Designing a minibinder against elongation factor 1-delta

The target was elongation factor 1-delta, a nucleotide exchange factor in protein synthesis. Its binding site spanned strands, loops and a neighboring helical surface, mixing aromatic and aliphatic side chains with many acidic ones.

Target sequence: MLISPVSSQAVTVQSVKVENGGDDDDDMDLFGSDEEEDEEAERLKEERIAAYAAKKSKKPALIAKSSILLDVKPWDDETDMSKLEECVRSVVADGLLWGQSKLVPVGYGIKKLQIGCVVEDDKVGTDLLEEEITKFEDYVQSVDVAAFNKI

Starting binder, 88 residues: GVEELVKRMIKEMFEALIERAIELRKIEDKEERRRGLKEKSDIEMFALHKFVKSIDDPEERKRAIKEVKKFRRKEKKLIRILLKILDR

Predicted complex (target, then binder):
Amino acid sequence: MLISPVSSQAVTVQSVKVENGGDDDDDMDLFGSDEEEDEEAERLKEERIAAYAAKKSKKPALIAKSSILLDVKPWDDETDMSKLEECVRSVVADGLLWGQSKLVPVGYGIKKLQIGCVVEDDKVGTDLLEEEITKFEDYVQSVDVAAFNKI
Amino acid sequence: GVEELVKRMIKEMFEALIERAIELRKIEDKEERRRGLKEKSDIEMFALHKFVKSIDDPEERKRAIKEVKKFRRKEKKLIRILLKILDR
């Protein structure tokens, strides 16, 4: 009996808290973090840690800047990576400068876009970049910070 | 139908991610744990997306793709929570 060969990769229904109800919102509501303060609190916490580290460096910088390397992954091997890069570079914010990029293989015939940028720390955070880039849902599956360095 | 199958696949991916997090508990390096969990998520998401793109009926395919994208947004938040738990 072949009920669903597609589910062969994850037939682990032992802890099924995520019963059918709420395929739209309820089964993910365990951590419905998008409706609560978790998301905002996390962002604020990260900003505070970065500010503390800059203060501890004792470098009197007129404008604090950081170099960020992002990994932007497509949905599949058919995704137009040139268009994906165009989408990423279309994100504009005061204090944001895009730099060089390259395509890096990640397996399964899929490549990720690895792109650098320089940001002014008090104007542009990594959360903003991730949120704006992931809005291009037709091209972008995920965005991750590959490197983050104070300049 | 297809909608129900996609929901079942999503549920199985959610459970598999939790199981992977449990496995990663044995790894001391924080960045290695983070990478392992994200790799598991990315690999399974590629497979799920490839499956829903193969759906013949255009309207079912469109709805399924939308569901996958919605799940990805929620999964990213789940991964952050799981990593916080692992780091404690």

The binder's second and third helices faced the site, surrounding target Trp75 and offering basic side chains to nearby carboxylates. All structures here were modeled, and the outcomes are predictions from those models rather than measurements. Each mutant was built on and compared with the best design so far, called the reference.

The first mutant combined K11R and E15I in helix 1, where neither original residue had a consistent target contact. The pair was predicted to destabilize the complex greatly, and the binder could not be placed reliably. The contacts did not explain why.

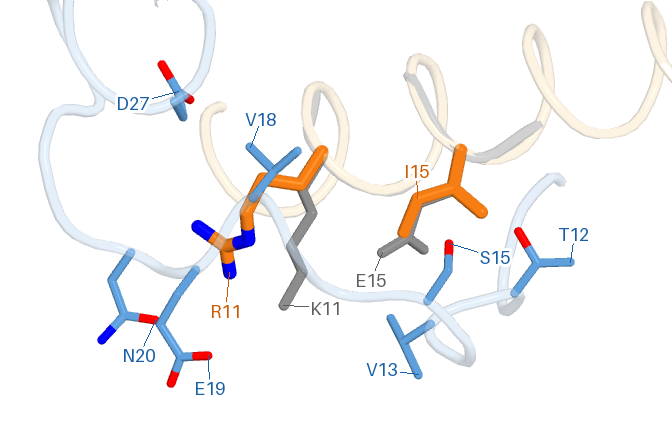
K11R and E15I overlaid on the earlier pose near target Val18, Glu19 and Asp27, with old side chains gray, new ones orange and target residues blue. In every panel, a dashed line is a polar contact in that particular model; only those that persist from model to model count as bonds in the text.

H49Y replaced a helix 2 histidine that lay against target Trp75 and hydrogen bonded to Asp76. It was predicted to stabilize the complex and became the reference. The binder shifted, with Tyr49 resting against both target residues. The larger ring probably supplied enough packing to outweigh the lost hydrogen bond.

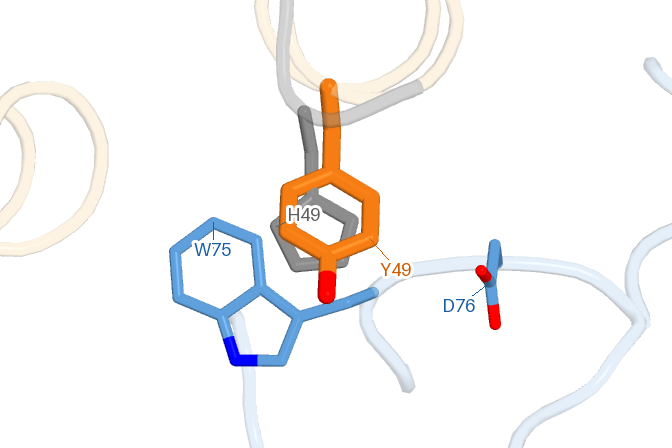
H49Y beside target Trp75 and Asp76.

Next came D42S, I43V and Y49K in helix 2. Binder Asp42 had formed a salt bridge with target Lys73 while sitting near Asp144, Ile43 had touched target Tyr108, and Tyr49 had covered target Trp75 and Asp76. Strong destabilization was predicted, with no dependable binding mode. Losing the newly gained ring was a plausible cause, though Y49K was not tested alone.

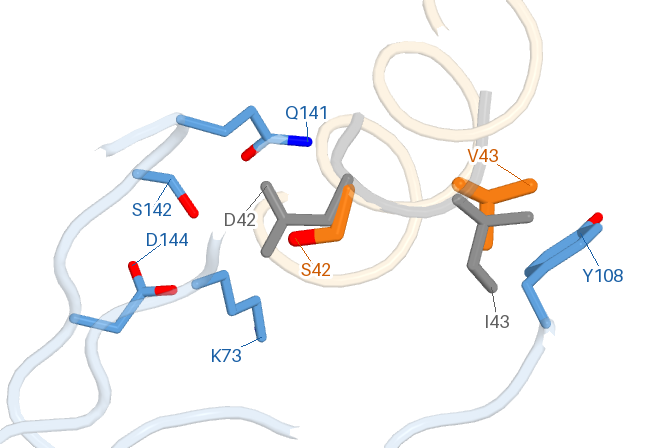
D42S and I43V overlaid on the earlier pose, with target Lys73, Tyr108 and Asp144.

R73L changed a helix 3 arginine that paired with target Glu137. Predicted stability was essentially unchanged, so the reference stayed. Leu73 made no lasting contact, while other contacts came and went across the interface. The salt bridge seemed dispensable, or was offset by those adjustments.

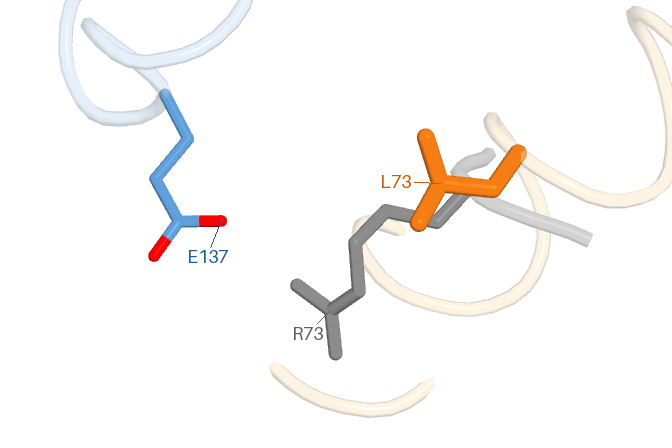
R73L beside target Glu137.

In R72I, the original helix 3 arginine lay along target Trp75 and hydrogen bonded to the backbone and side chain of Gln141. This single replacement was predicted to destabilize the complex severely. No reliable pose emerged, suggesting that a short, branched hydrocarbon could not stand in for a long side chain with a charged tip.

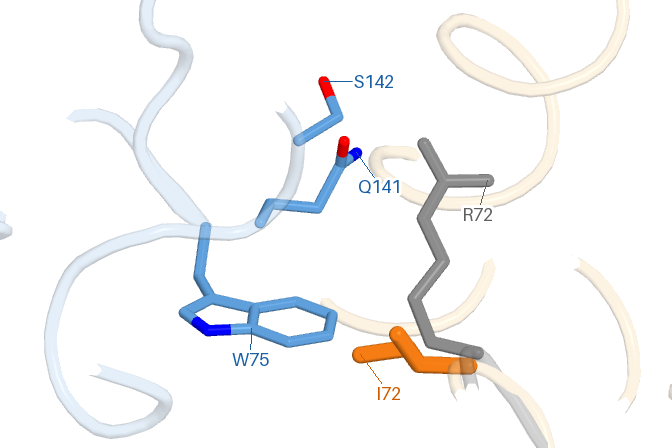
R72I overlaid on the earlier pose, with target Trp75, Gln141 and Ser142.

I43P, F46L and K53L were tried together in helix 2. Binder Ile43 had met target Tyr108, Phe46 had nestled against target Lys73, Trp75 and Ile110, and Lys53 had bridged target Asp76 and Glu78. The prediction was a much less stable complex, with the binder's position uncertain. Proline may have disrupted the helix, but an aromatic ring and a charge were also removed.

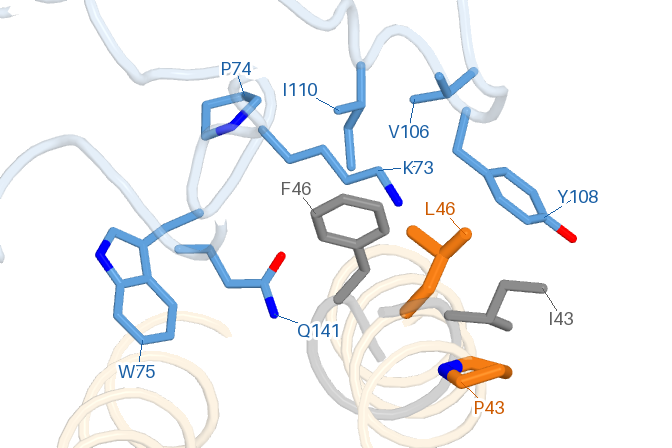
I43P and F46L near target Lys73, Trp75, Tyr108 and Ile110.

D42S then appeared alone, replacing the aspartate that paired with target Lys73 close to target Asp144. Predicted to stabilize the complex, it was carried forward. Binder Ser42 hydrogen bonded to target Gln141, while binder Arg72 lost its bond to that side chain. Relief of repulsion from Asp144 may have been worth more than the salt bridge. This also pointed to I43V or Y49K as the trouble in the earlier triple mutant.

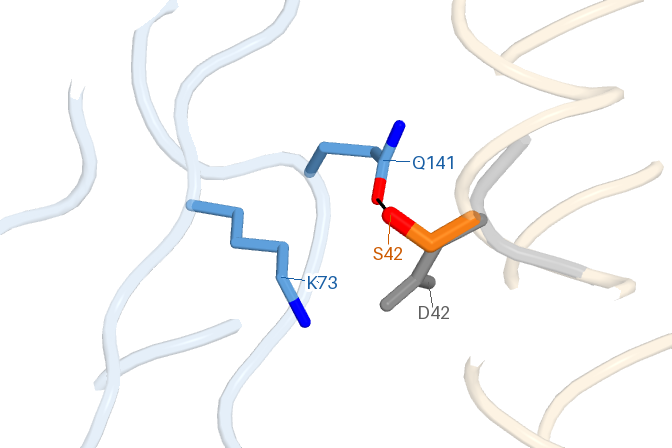
D42S with target Lys73 and Gln141, the old binder overlaid on the new pose.

Another mutant carried K38N, I43M and R72K. Binder Lys38 had paired with target Asp144, Ile43 now only grazed target Tyr108, and Arg72 had contacted target Trp75 and the Gln141 backbone. Together they were predicted to stabilize the complex, and all three entered the reference. Asn38 hydrogen bonded to Asp144, Met43 reached target Val106 and Tyr108, and Lys72 lay against Trp75 and Gln141. Methionine's reach into a hydrophobic patch may have helped, but the contributions could not be separated.

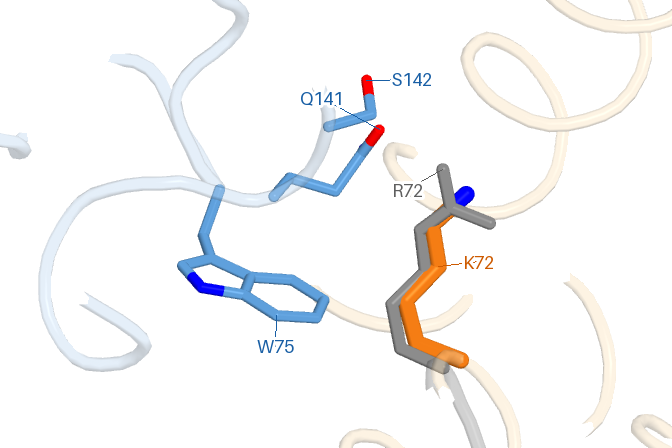
R72K with target Trp75, Gln141 and Ser142.

N38T, K69H and R73N followed. Binder Asn38 had bonded to target Asp144, and Arg73 had paired with target Glu137. Binder Lys69 had touched target Trp75, bonded to the Glu137 backbone and bridged to Asp138. The set was predicted to destabilize the complex. Thr38 and His69 still touched the target but without those polar bonds, and Asn73 lost steady contact. Less positive charge facing an acidic loop was a likely factor.

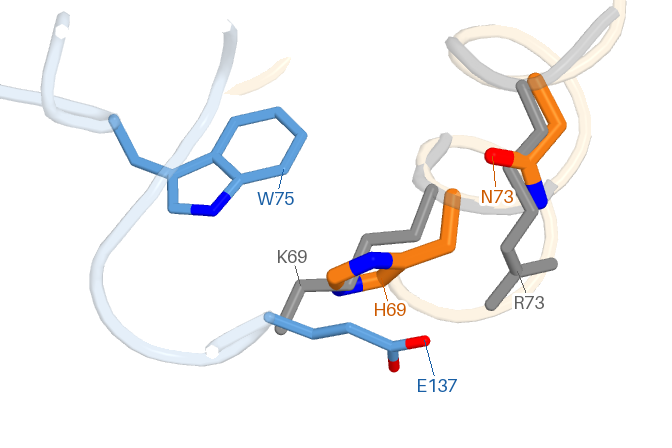
K69H and R73N with target Trp75 and Glu137, the old binder overlaid on the new pose.

S42L and F46M altered the serine that contacted target Lys73 and Gln141 and the phenylalanine seated among target Lys73, Trp75, Val106 and Ile110. Predicted stability fell sharply, and no convincing arrangement was found. Leucine may have crowded a polar spot, or methionine may have filled the ring's space poorly.

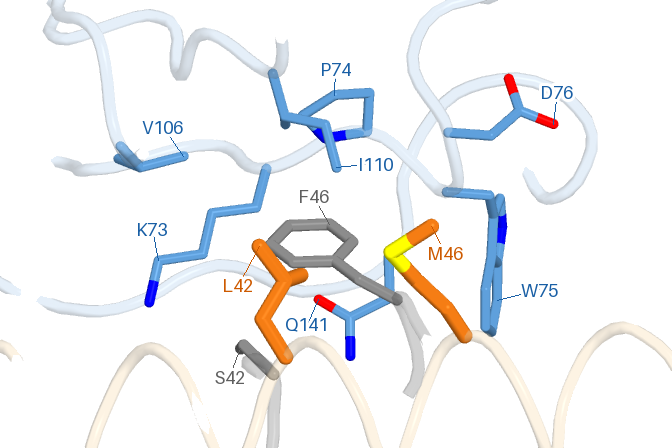
S42L and F46M among target Lys73, Trp75, Val106, Ile110 and Gln141.

F46T changed only that phenylalanine, with the same target neighbors. It was predicted to destabilize the complex greatly. Thr46 still touched target Ile110 and gained a hydrogen bond to Gln141, but no longer reached Lys73, Trp75 or Val106. Binder Ser42 also lost its packing against target Lys73. A hydrogen bond apparently could not repay the loss of a broad nonpolar surface.

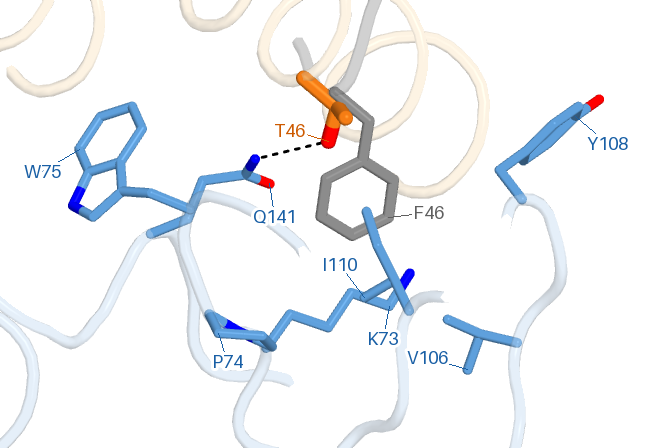
F46T among target Lys73, Trp75, Val106, Ile110 and Gln141.

K53W, V68E and K76R came as a group. Binder Lys53 had bridged target Asp76 and Glu78, Val68 had leaned on target Trp75, and Lys76 had brushed target Glu130, Glu131 and Thr134. A large destabilization was predicted, leaving no trustworthy pose. Removing the salt bridges and putting a carboxylate beside the tryptophan were both plausible causes.

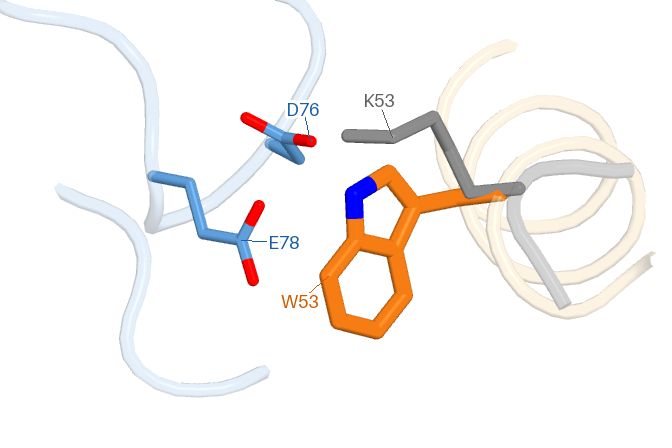
K53W overlaid on the earlier pose, with target Asp76 and Glu78.

I22R in helix 1 and R80K in helix 3 replaced residues with no persistent target contact in the reference. The pair was predicted to stabilize the complex and was kept. Neither new side chain engaged the target steadily, so the contacts left this gain unexplained.

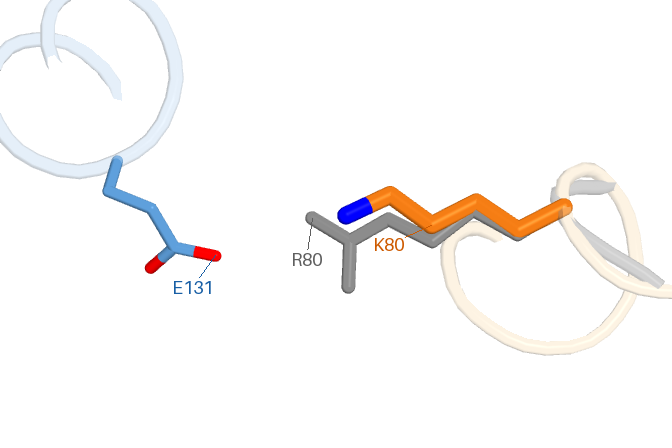
R80K near target Glu131.

R34H and N38F both concerned target Asp144, which binder Arg34 had skimmed and Asn38 had hydrogen bonded. The mutant was predicted neither to stabilize nor to destabilize the complex appreciably, and was not adopted. His34 had no regular partner, Phe38 rested on Asp144, and binder Met43 picked up a contact with target Val106. The hydrogen bond from position 38 appeared optional.

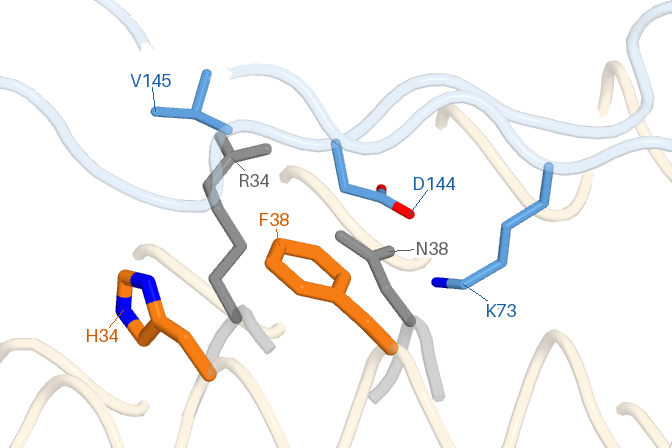
R34H and N38F near target Lys73, Asp144 and Val145.

E4N, N38H and K76R spanned all three helices. Binder Glu4 had no steady partner, Asn38 had bonded to target Asp144, and Lys76 by now hydrogen bonded to target Thr134. The combination was predicted to stabilize the complex, making it the reference. Asn4 stayed out of contact and His38 lay against Asp144, while Arg76 ran along Thr134 and bonded to the backbone of target Gln141. Arginine's longer reach may have contributed, and the earlier loss involving K76R now looked more attributable to its companions.

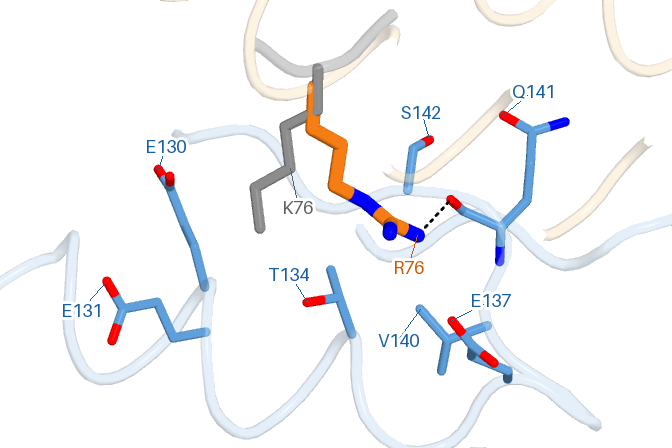
K76R with target Glu130, Thr134, Glu137 and Gln141.

K72M and R76N replaced the lysine lying on target Trp75 and Gln141 and the arginine spanning target Thr134 and the Gln141 backbone. They were predicted to destabilize the complex heavily. Met72 kept the same packing partners, but Asn76 made only glancing contact, and new contacts from binder Ser42 and Phe46 to Gln141 did not compensate. Losing two positive charges and the backbone bond probably mattered.

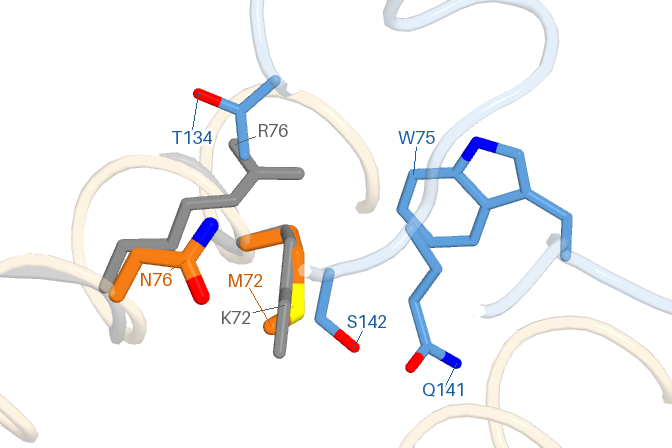
K72M and R76N with target Trp75, Thr134 and Gln141, the old binder overlaid on the new pose.

K72R and R73K swapped neighboring binder residues, the lysine against target Trp75 and Gln141 and the arginine paired with target Glu137. Destabilization was predicted. Yet Arg72 added hydrogen bonds to target Gln141 and Ser142, and binder Lys73 kept the salt bridge. The contacts did not account for the loss, a reminder that extra hydrogen bonds need not improve a design.

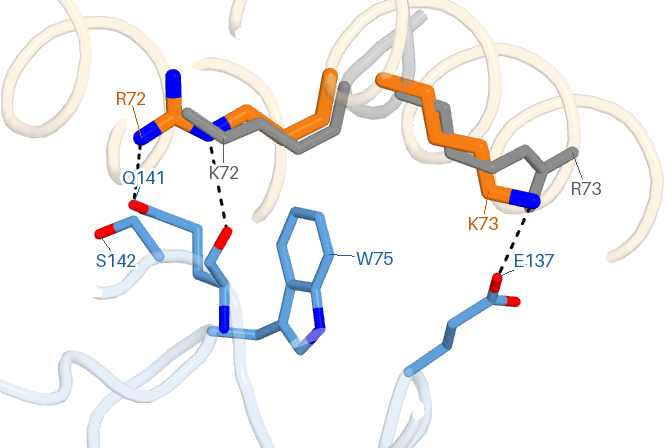
K72R and R73K with target Trp75, Glu137, Gln141 and Ser142.

R34E and S42D changed helix 2, where Arg34 now paired with target Asp144 and bonded to the Val145 backbone, and Ser42 hydrogen bonded to target Lys73. This mutant was predicted to destabilize the complex. The binder shifted, Glu34 disengaged, and Phe46 lost contact with target Lys73. Binder Asp42 regained its salt bridge to that lysine but again sat near Asp144, which probably disfavored both new carboxylates.

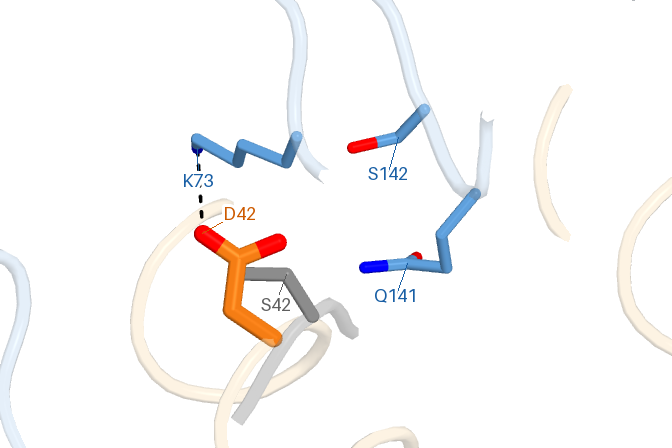
S42D with target Lys73, Gln141 and Ser142.

The best design overall was therefore the reference carrying E4N, I22R, K38H, D42S, I43M, H49Y, R72K, K76R and R80K. It was predicted to form a far more stable complex than the starting binder, with a confidently modeled interface.

Final sequence: GVENLVKRMIKEMFEALIERARELRKIEDKEERRRGLHEKSSMEMFALYKFVKSIDDPEERKRAIKEVKKFKRKERKLIKILLKILDR

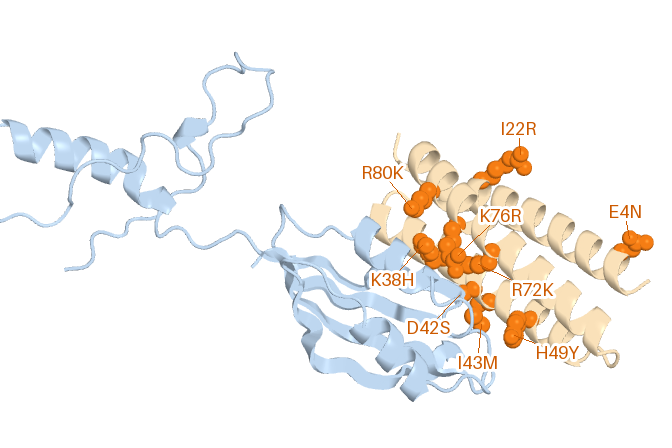
The whole final complex, with the target pale blue, the binder pale orange and side chains that differ from the start as orange spheres.

The predictions favored a binder that wrapped target Trp75 with Met45, Phe46, Tyr49, Val68 and the long stems of Lys69 and Lys72. Aromatic rings at binder positions 46 and 49 had direct support from single replacements, as did a small, neutral serine at 42. Binder Met43, against target Tyr108, was supported only in combination. Around this core, basic binder residues suited the acidic surface: Arg34 at target Asp144, Lys53 at target Asp76 and Glu78, and Lys69 at target Asp138, with Lys72 and Arg76 reaching target Gln141. Binder positions 38 and 73 appeared more tolerant. The predictions argued against shrinking Phe46 or putting a nonpolar residue at 72. With less certainty, since those changes came in groups, they also disfavored proline in helix 2, acidic side chains beside target Trp75 or Asp144, and removing several positive charges from the binding face.